# Designing a minibinder against a flavodoxin-like domain

The target was a bacterial flavodoxin-like domain-containing protein.

Target sequence: MTSLVVYYSLTGKTRLAAQAIAETLNAPLVEIQETRPIPVPFVYISGGFAAFTNRGRNICPMEVDIKQYDRIFVGSPIWASRPAPAVNSFIYQTDFDGPDIVPFFTMGGDNAEKALANITAKIEKSRGKVAGSFAITSYKMSGEEIIARAKEAIKKFSS

Starting minibinder: NYEEVIDELADEIEEVEEATEGMTKEEIYNKGKDLSEEIKEDLEKLLEELEESSEESGDDDDAELAEDLRRFLAFMKDFFDGGLDADQ

In silico complex, binder last:
Amino acid sequence: MTSLVVYYSLTGKTRLAAQAIAETLNAPLVEIQETRPIPVPFVYISGGFAAFTNRGRNICPMEVDIKQYDRIFVGSPIWASRPAPAVNSFIYQTDFDGPDIVPFFTMGGDNAEKALANITAKIEKSRGKVAGSFAITSYKMSGEEIIARAKEAIKKFSS
Amino acid sequence: NYEEVIDELADEIEEVEEATEGMTKEEIYNKGKDLSEEIKEDLEKLLEELEESSEESGDDDDAELAEDLRRFLAFMKDFFDGGLDADQ
């Protein structure tokens, strides 16, 4: 089974989780990059509002063919009970027909249920099949702790 | 109506964010704080209109939008109670 890991991260916590997943699965890792990053003080205005309204943000061109993989992991932080808007843009512009899709989140609280339902609906609207999902608590955790939780979370996908 | 208000707010937010280019962290924070207060007021007015429309029409779509807007307003309020990690 071949896997790809695609993710967005603003402050690096989702990046640490995505890196750990990709390393464990020996999978390529691709970062979703915004053409203009959100200024950190604006995260709860610009990012939160865009996430809340299911809007995207302009992202850099991505040279990835997701159809050559059996499984795609799609990682995001949770903003306003939704994926980050850069992840929305990736999903809206991608035809997911073919691979199994596994969305995952890093989160501060314990409210992943709405975010998981929301990203699942978006992936399915883009013809994707969601074959599992998970969330990792990252608030006030060390990088080592985030890495360990990511490795634990993907044990059920180690095939 | 709802979509027009959302589109106007999205444009305003983008405009203010772009204007922060080259500013100090303190200046960006102050711009964000001022914008947050303005957005809150506009969204609270929108919420009142959605609640009135929902009661008059019985339209479940307006009630659902009102609930989502209430949740977003609560999310914004938490922003000013402390700094938060964007990758929560």

All structures and binding effects described here were predicted by a model, and none was measured in an experiment.

## Helix 1 and its partners

We begin with a variant that made two mutations in the binder, E17->I and S36->R. E17, on helix 1, had formed a salt bridge with the target's R57, hydrogen-bonded to its S46 and rested against its P39 and F42. S36, on helix 2, had touched target I45. Predicted binding strength came out lower than for the starting design, which stayed as the working design. The isoleucine kept only F42, while the arginine still touched I45. Losing the glutamate's polar bonds probably hurt, even though binder E14 picked up R57.

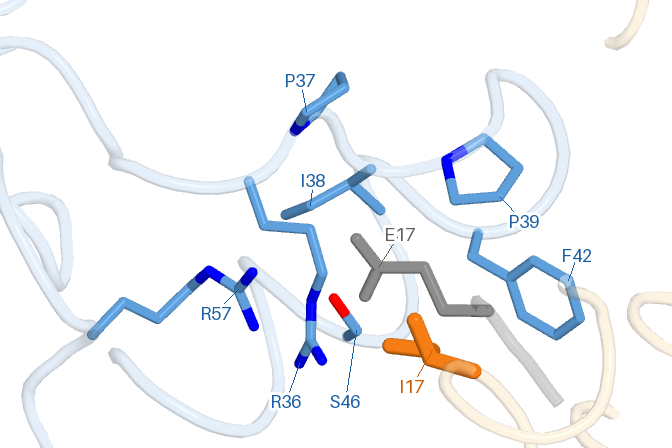
E17->I near target P39, F42, S46 and R57, with the old side chain in gray, the new one in orange and target residues in blue. Here and below, any dashes link polar atoms that lie close in one sampled model; the description keeps to bonds found in a majority of the models.

Next came V16->N and G83->L. Binder V16 had leaned on target F42, and G83, in the tail loop, had no lasting partner. The model said the pair strengthened the interface, and this became the working design. Yet N16 only grazed F42, and L83 found no stable contact. Elsewhere, binder L43 reached target F49 and binder F72 reached target A80, while S36 and D85 each lost a contact. The benefit may have been indirect, since the mutated sites did not explain it.

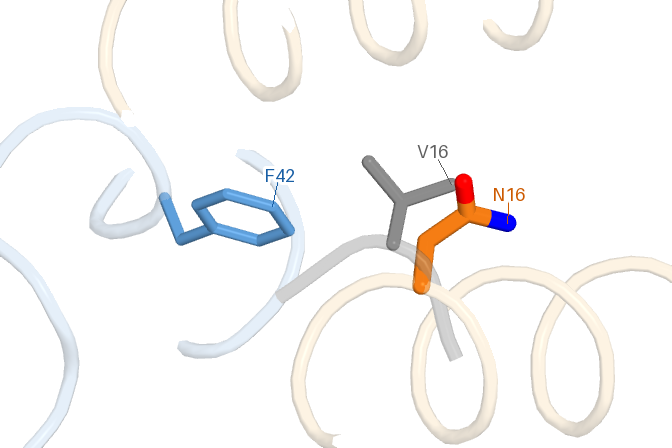
V16->N beside target F42.

Then we had two tryptophans, L9->W and F79->W. Binder L9 had lain against target F49, and binder F79, on helix 3, against target Y44. The predicted effect was weaker binding, so neither was kept. Both new rings retained those partners, and the one at 79 added target I45. However, binder L43 lost F49 and binder F75 lost Y44, suggesting that the extra bulk displaced useful neighbors.

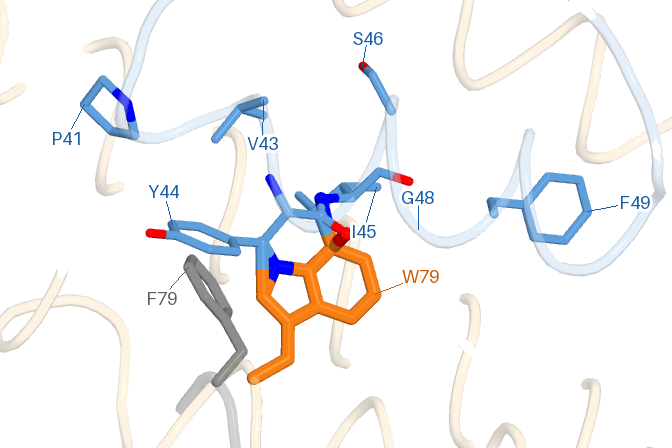
F79->W among target residues including P41, Y44 and I45.

The following variant combined I13->N with D85->F. Binder I13 had nestled among target I45, S46 and F49, whereas D85 had no consistent contact in the working design. The pair was predicted to reduce affinity sharply and was dropped. The model could no longer place the binder reliably. Putting a polar amide into a largely hydrophobic site was a plausible cause, though the tail mutation could have contributed.

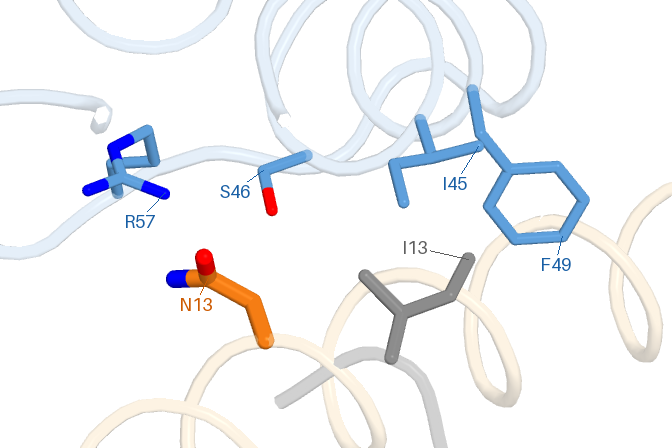
I13->N near target I45, S46, F49 and R57, with the variant overlaid on the earlier design's pose.

## The tail and the region around target P41

Now take I28->K with D87->E. Binder I28, on helix 2, had covered target P41 and F42, and D87 in the tail had no steady partner at this stage. Computed binding strength fell below that of the working design, which stood. K28 held on to P41 but lost F42, and E87 stayed unengaged. A charged, flexible lysine was probably a poorer cover for those nonpolar rings.

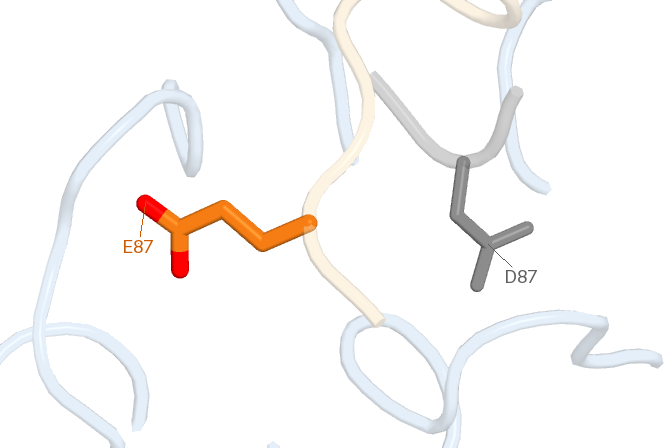
D87->E, with the old binder overlaid on the new pose and no target residue near enough to draw.

Another variant paired E17->V with D87->M. Binder E17 had its links to target P39, F42, S46 and R57, plus a backbone hydrogen bond to target R36, while D87 was still free. The model said the interface weakened, and the pair was set aside. V17 touched target I38 and F42 but made no polar bonds, and M87 found no regular partner. As with isoleucine, nonpolar contact apparently could not replace what the glutamate offered.

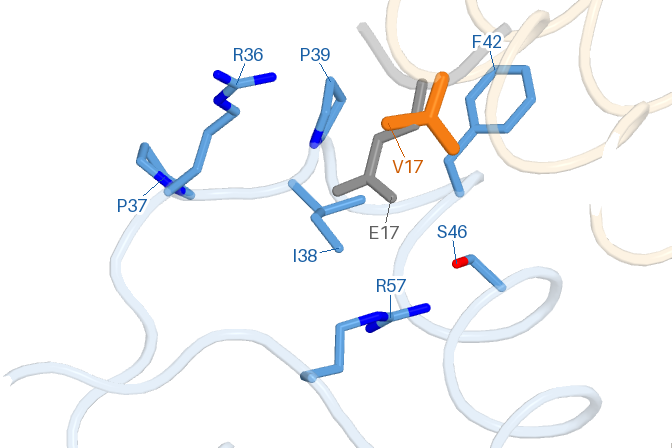
E17->V near target R36, I38, F42, S46 and R57.

## The start of helix 1

Moving along the helix, we come to L9->I and A10->K. Binder L9 had touched target F49, and A10 had sat against target R55. The expected effect was much weaker binding, so the working design was unchanged. I9 kept F49, but K10 brought its positive charge close to R55. Repulsion was a likely culprit, and several contacts elsewhere vanished, including that of binder I6 with target T53.

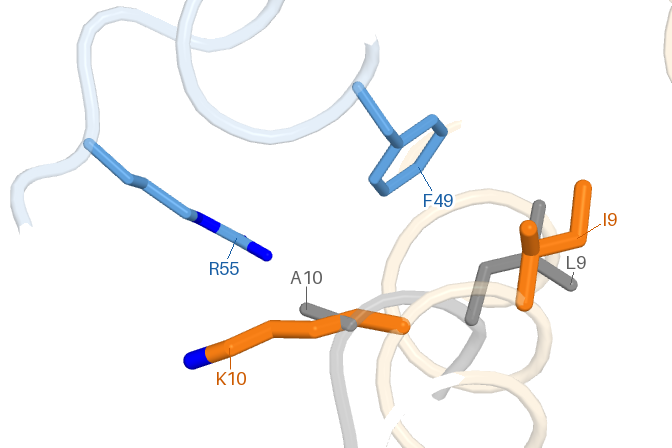
A10->K and L9->I beside target R55 and F49.

The next mutations, I6->F and N16->Y, were both aromatic. Binder I6 had contacted target F49 and T53, while N16 had only skimmed target F42. Together they were predicted to reduce affinity greatly, and were discarded. Locally, things looked fuller: F6 added target F52, and Y16 settled against F42. But binder E17, K31 and L43 lost target P39, F42 and F49, respectively. Perhaps the large rings kept the helices from seating properly.

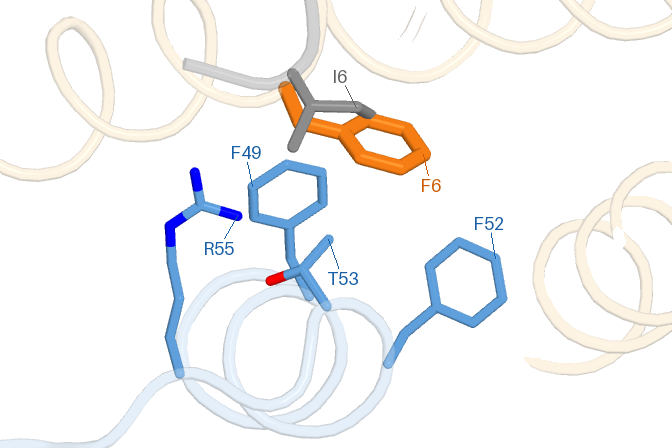
I6->F near target F49, F52, T53 and R55.

## Helix 2 and its neighbors

Consider now G32->S with L69->G. Binder G32, on helix 2, had only brushed target P41, F42 and I45, and L69, on helix 3, had pressed against target F52. Predicted binding strength rose above that of the working design, and both mutations were carried forward.

S32 rested against F42 and hydrogen-bonded to its backbone, while G69 hardly reached F52. Helix 1 also rearranged its contacts: I6 gained target F52, A10 traded R55 for F49, and I13 gained F42, although E17 lost P39 and S46. The small hydroxyl may have anchored helix 2 while the glycine made room around F52, but their contributions could not be separated.

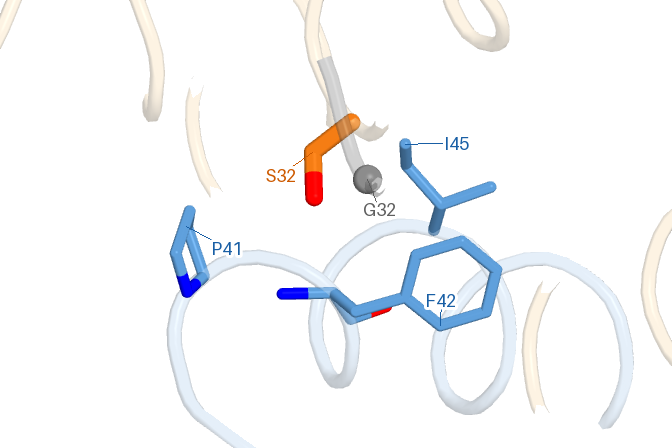
G32->S near target P41, F42 and I45.

Then came E17->K and L43->F. Binder E17 had touched target I38 and F42 and paired with R57, and binder L43 had been at the fringe of target F52. The model said the interface was severely weakened, and the variant was rejected. No dependable bound structure emerged. A lysine facing R57 would turn attraction into repulsion, which fitted the earlier losses at position 17, though the added phenylalanine might also have interfered.

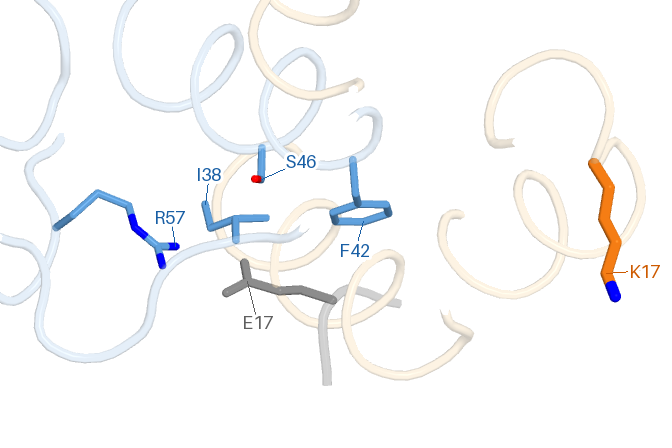
E17->K near target I38, F42, S46 and R57, with the variant overlaid on the earlier design's pose.

## Helix 3 and the surrounding surface

On helix 3, one variant carried F72->M and F80->Y. Binder F72 had lain across target G48, F49 and F52, and F80 had just reached target I45. The predicted effect was far weaker binding, and neither mutation stayed. M72 retained those partners, and Y80 touched I45 and hydrogen-bonded to the backbone of target P41. Helix 1, however, lost its recently gained contacts with F52, F49 and F42. A flexible methionine may have supported this surface less well than a flat ring.

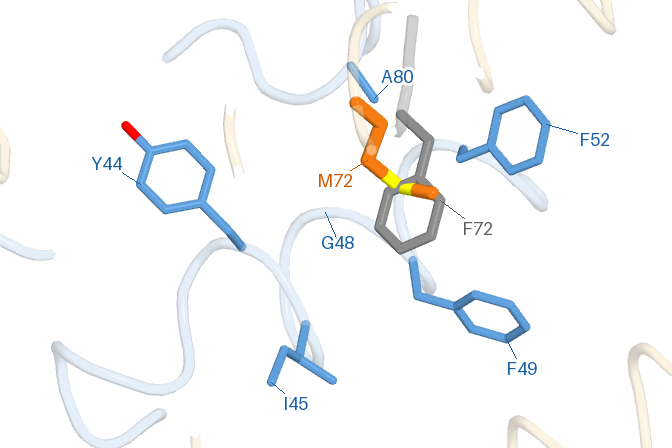
F72->M among target residues including G48, F49, F52 and A80.

Next were D68->V and F72->S. Binder D68 had touched target F52 and formed salt bridges with target R82 and K114, while F72 had covered G48, F49 and F52. The variant was predicted to lose much of its affinity and was abandoned. The binder's placement became too uncertain to read contacts from. Removing either the acid or the aromatic ring could have been responsible.

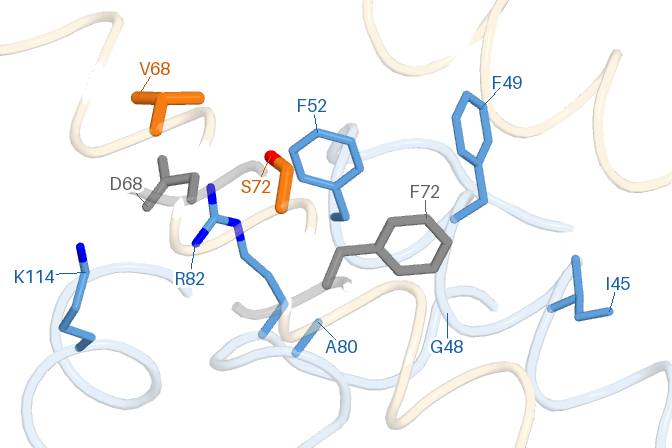
F72->S and D68->V near target F49, F52, R82 and K114, with the variant overlaid on the earlier design's pose.

We then had S36->F with F72->I. Binder S36 had touched target I45, and F72 had its usual place over G48, F49 and F52. Modelled binding strength was far below that of the working design, which was retained. F36 still met I45, while I72 gained target A80 but lost F49. Binder I6 and A10 also lost target F52 and F49. Hydrophobicity alone seemed insufficient at 72, although bulk at 36 may have shared the blame.

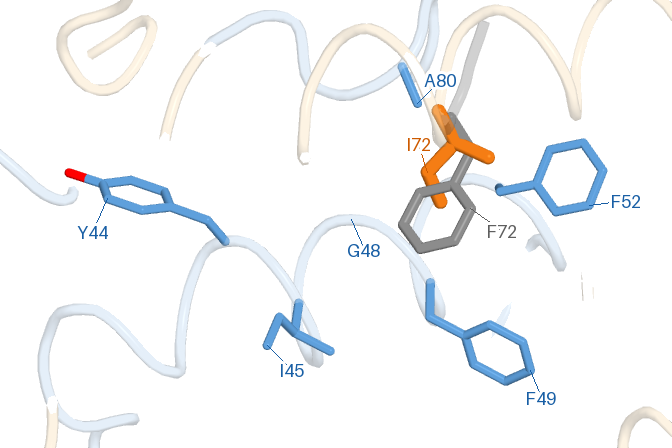
F72->I among target residues including G48, F49, F52 and A80.

The next variant combined I6->L with G69->L, restoring the original residue at 69. Binder I6 had spanned target F49, F52 and T53, and G69 had scarcely met F52. The model said the interface weakened substantially, so both were left behind. L69 regained F52, but L6 kept only F49, and binder I13, F75 and M76 lost contacts too. This was consistent with a useful gap at 69, though isoleucine's particular shape at 6 could have mattered as much.

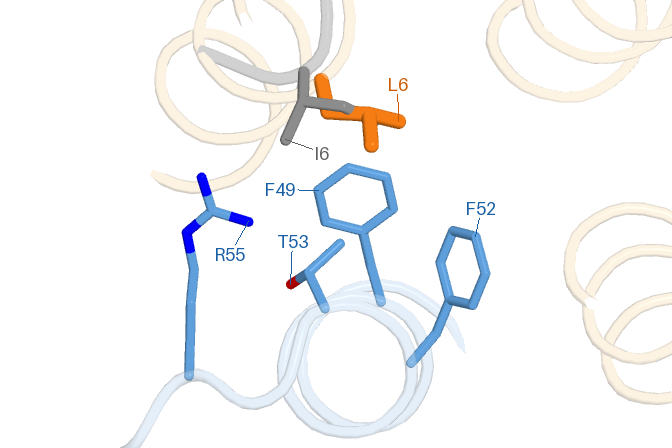
I6->L near target F49, F52, T53 and R55.

Then two side chains shrank, through E67->D and F79->S. Binder E67 had made only glancing contact with target K114, and binder F79 had rested on target P41 and Y44. The predicted effect was stronger binding, and this became the working design.

D67 formed a salt bridge with K114. S79 kept Y44, and binder F80 now settled against target P41 and I45, although Q88 in the tail lost target G108 and Y139. The shorter acid may have placed its charge better, and the serine may have cleared space for F80. That fitted the earlier setback with tryptophan at 79, but neither mutation was tested alone.

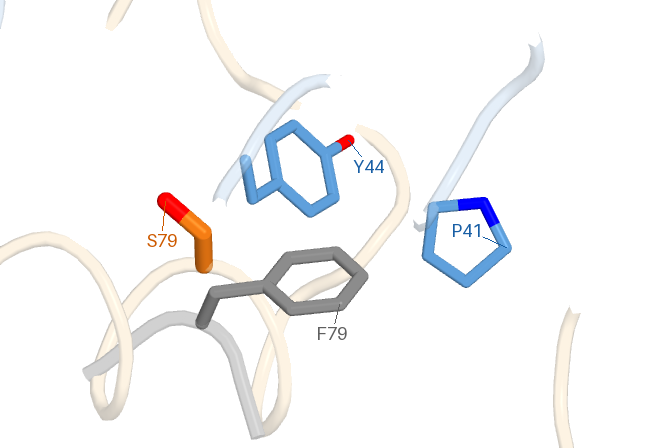
F79->S beside target P41 and Y44.

After that came F72->M with M76->K. Binder F72 had contacted target G48, F49, F52 and A80, and M76 had lain against target I45. The pair was predicted to reduce affinity drastically and was not adopted. The model found no convincing way to seat the binder. The variant removed the ring at 72 and put a charge beside nonpolar I45, and both probably worked against it.

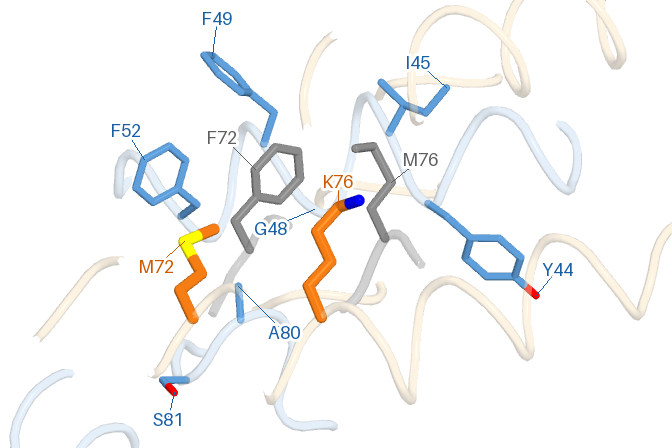
F72->M and M76->K near target I45, G48, F49, F52 and A80, with the variant overlaid on the earlier design's pose.

Another pairing was I39->V with L83->M. Binder I39, on helix 2, had lightly touched target I45, and L83 had grazed target V40 and P41. Predicted binding strength was lower than for the working design, so it was not kept. V39 remained marginal, and M83 made a backbone hydrogen bond with target Y139. Binder E17 recovered P39 and S46, but I13 lost F42 and S32 lost its hydrogen bond there. A looser hold on target F42 may have outweighed the gains.

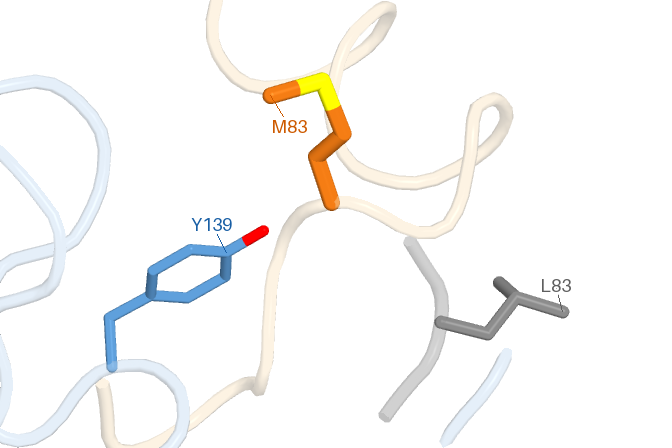
L83->M near target Y139, with the old binder overlaid on the new pose.

## The whole interface

The best design overall carried V16->N, G32->S, E67->D, L69->G, F79->S and G83->L. It was predicted to bind far better than the starting design, with a confidently modelled interface.

Final sequence: NYEEVIDELADEIEENEEATEGMTKEEIYNKSKDLSEEIKEDLEKLLEELEESSEESGDDDDAELADDGRRFLAFMKDSFDGLLDADQ

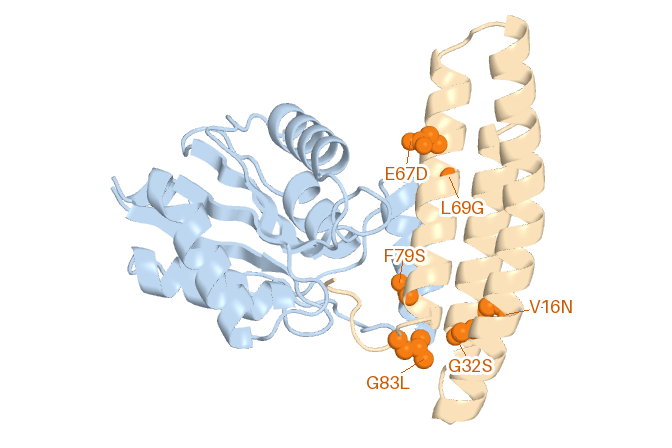
The final complex, with the target in pale blue, the binder in pale orange and side chains that differ from the start as orange spheres.

So what did this target want? The predictions favored closely fitted hydrophobic side chains over its F42, Y44, I45, F49 and F52, supplied by binder I6, L9, I13, F72, F75, M76 and F80. Every variant that replaced I6, I13 or F72 fared much worse, although each carried a second mutation. Small residues were favored at binder positions 32, 69 and 79, with S32 also hydrogen-bonding to the target's backbone.

Around that core, the predictions favored acids facing the target's positive charges: binder D7 with R55, E17 with R57, D67 with K114, and D68 with R82 and K114. In the final model, binder D85 also paired with target K13, and D87 hydrogen-bonded along target S9 to T14, but these tail contacts came and went between designs and deserved less trust.

The predictions argued against lysines facing the target's arginines, polar or charged replacements at binder positions 13, 28, 72 and 76, and larger rings that crowded their neighbors. A mutation could add contacts at its own site and still belong to a poorer design, so what counted was how the whole binder fitted.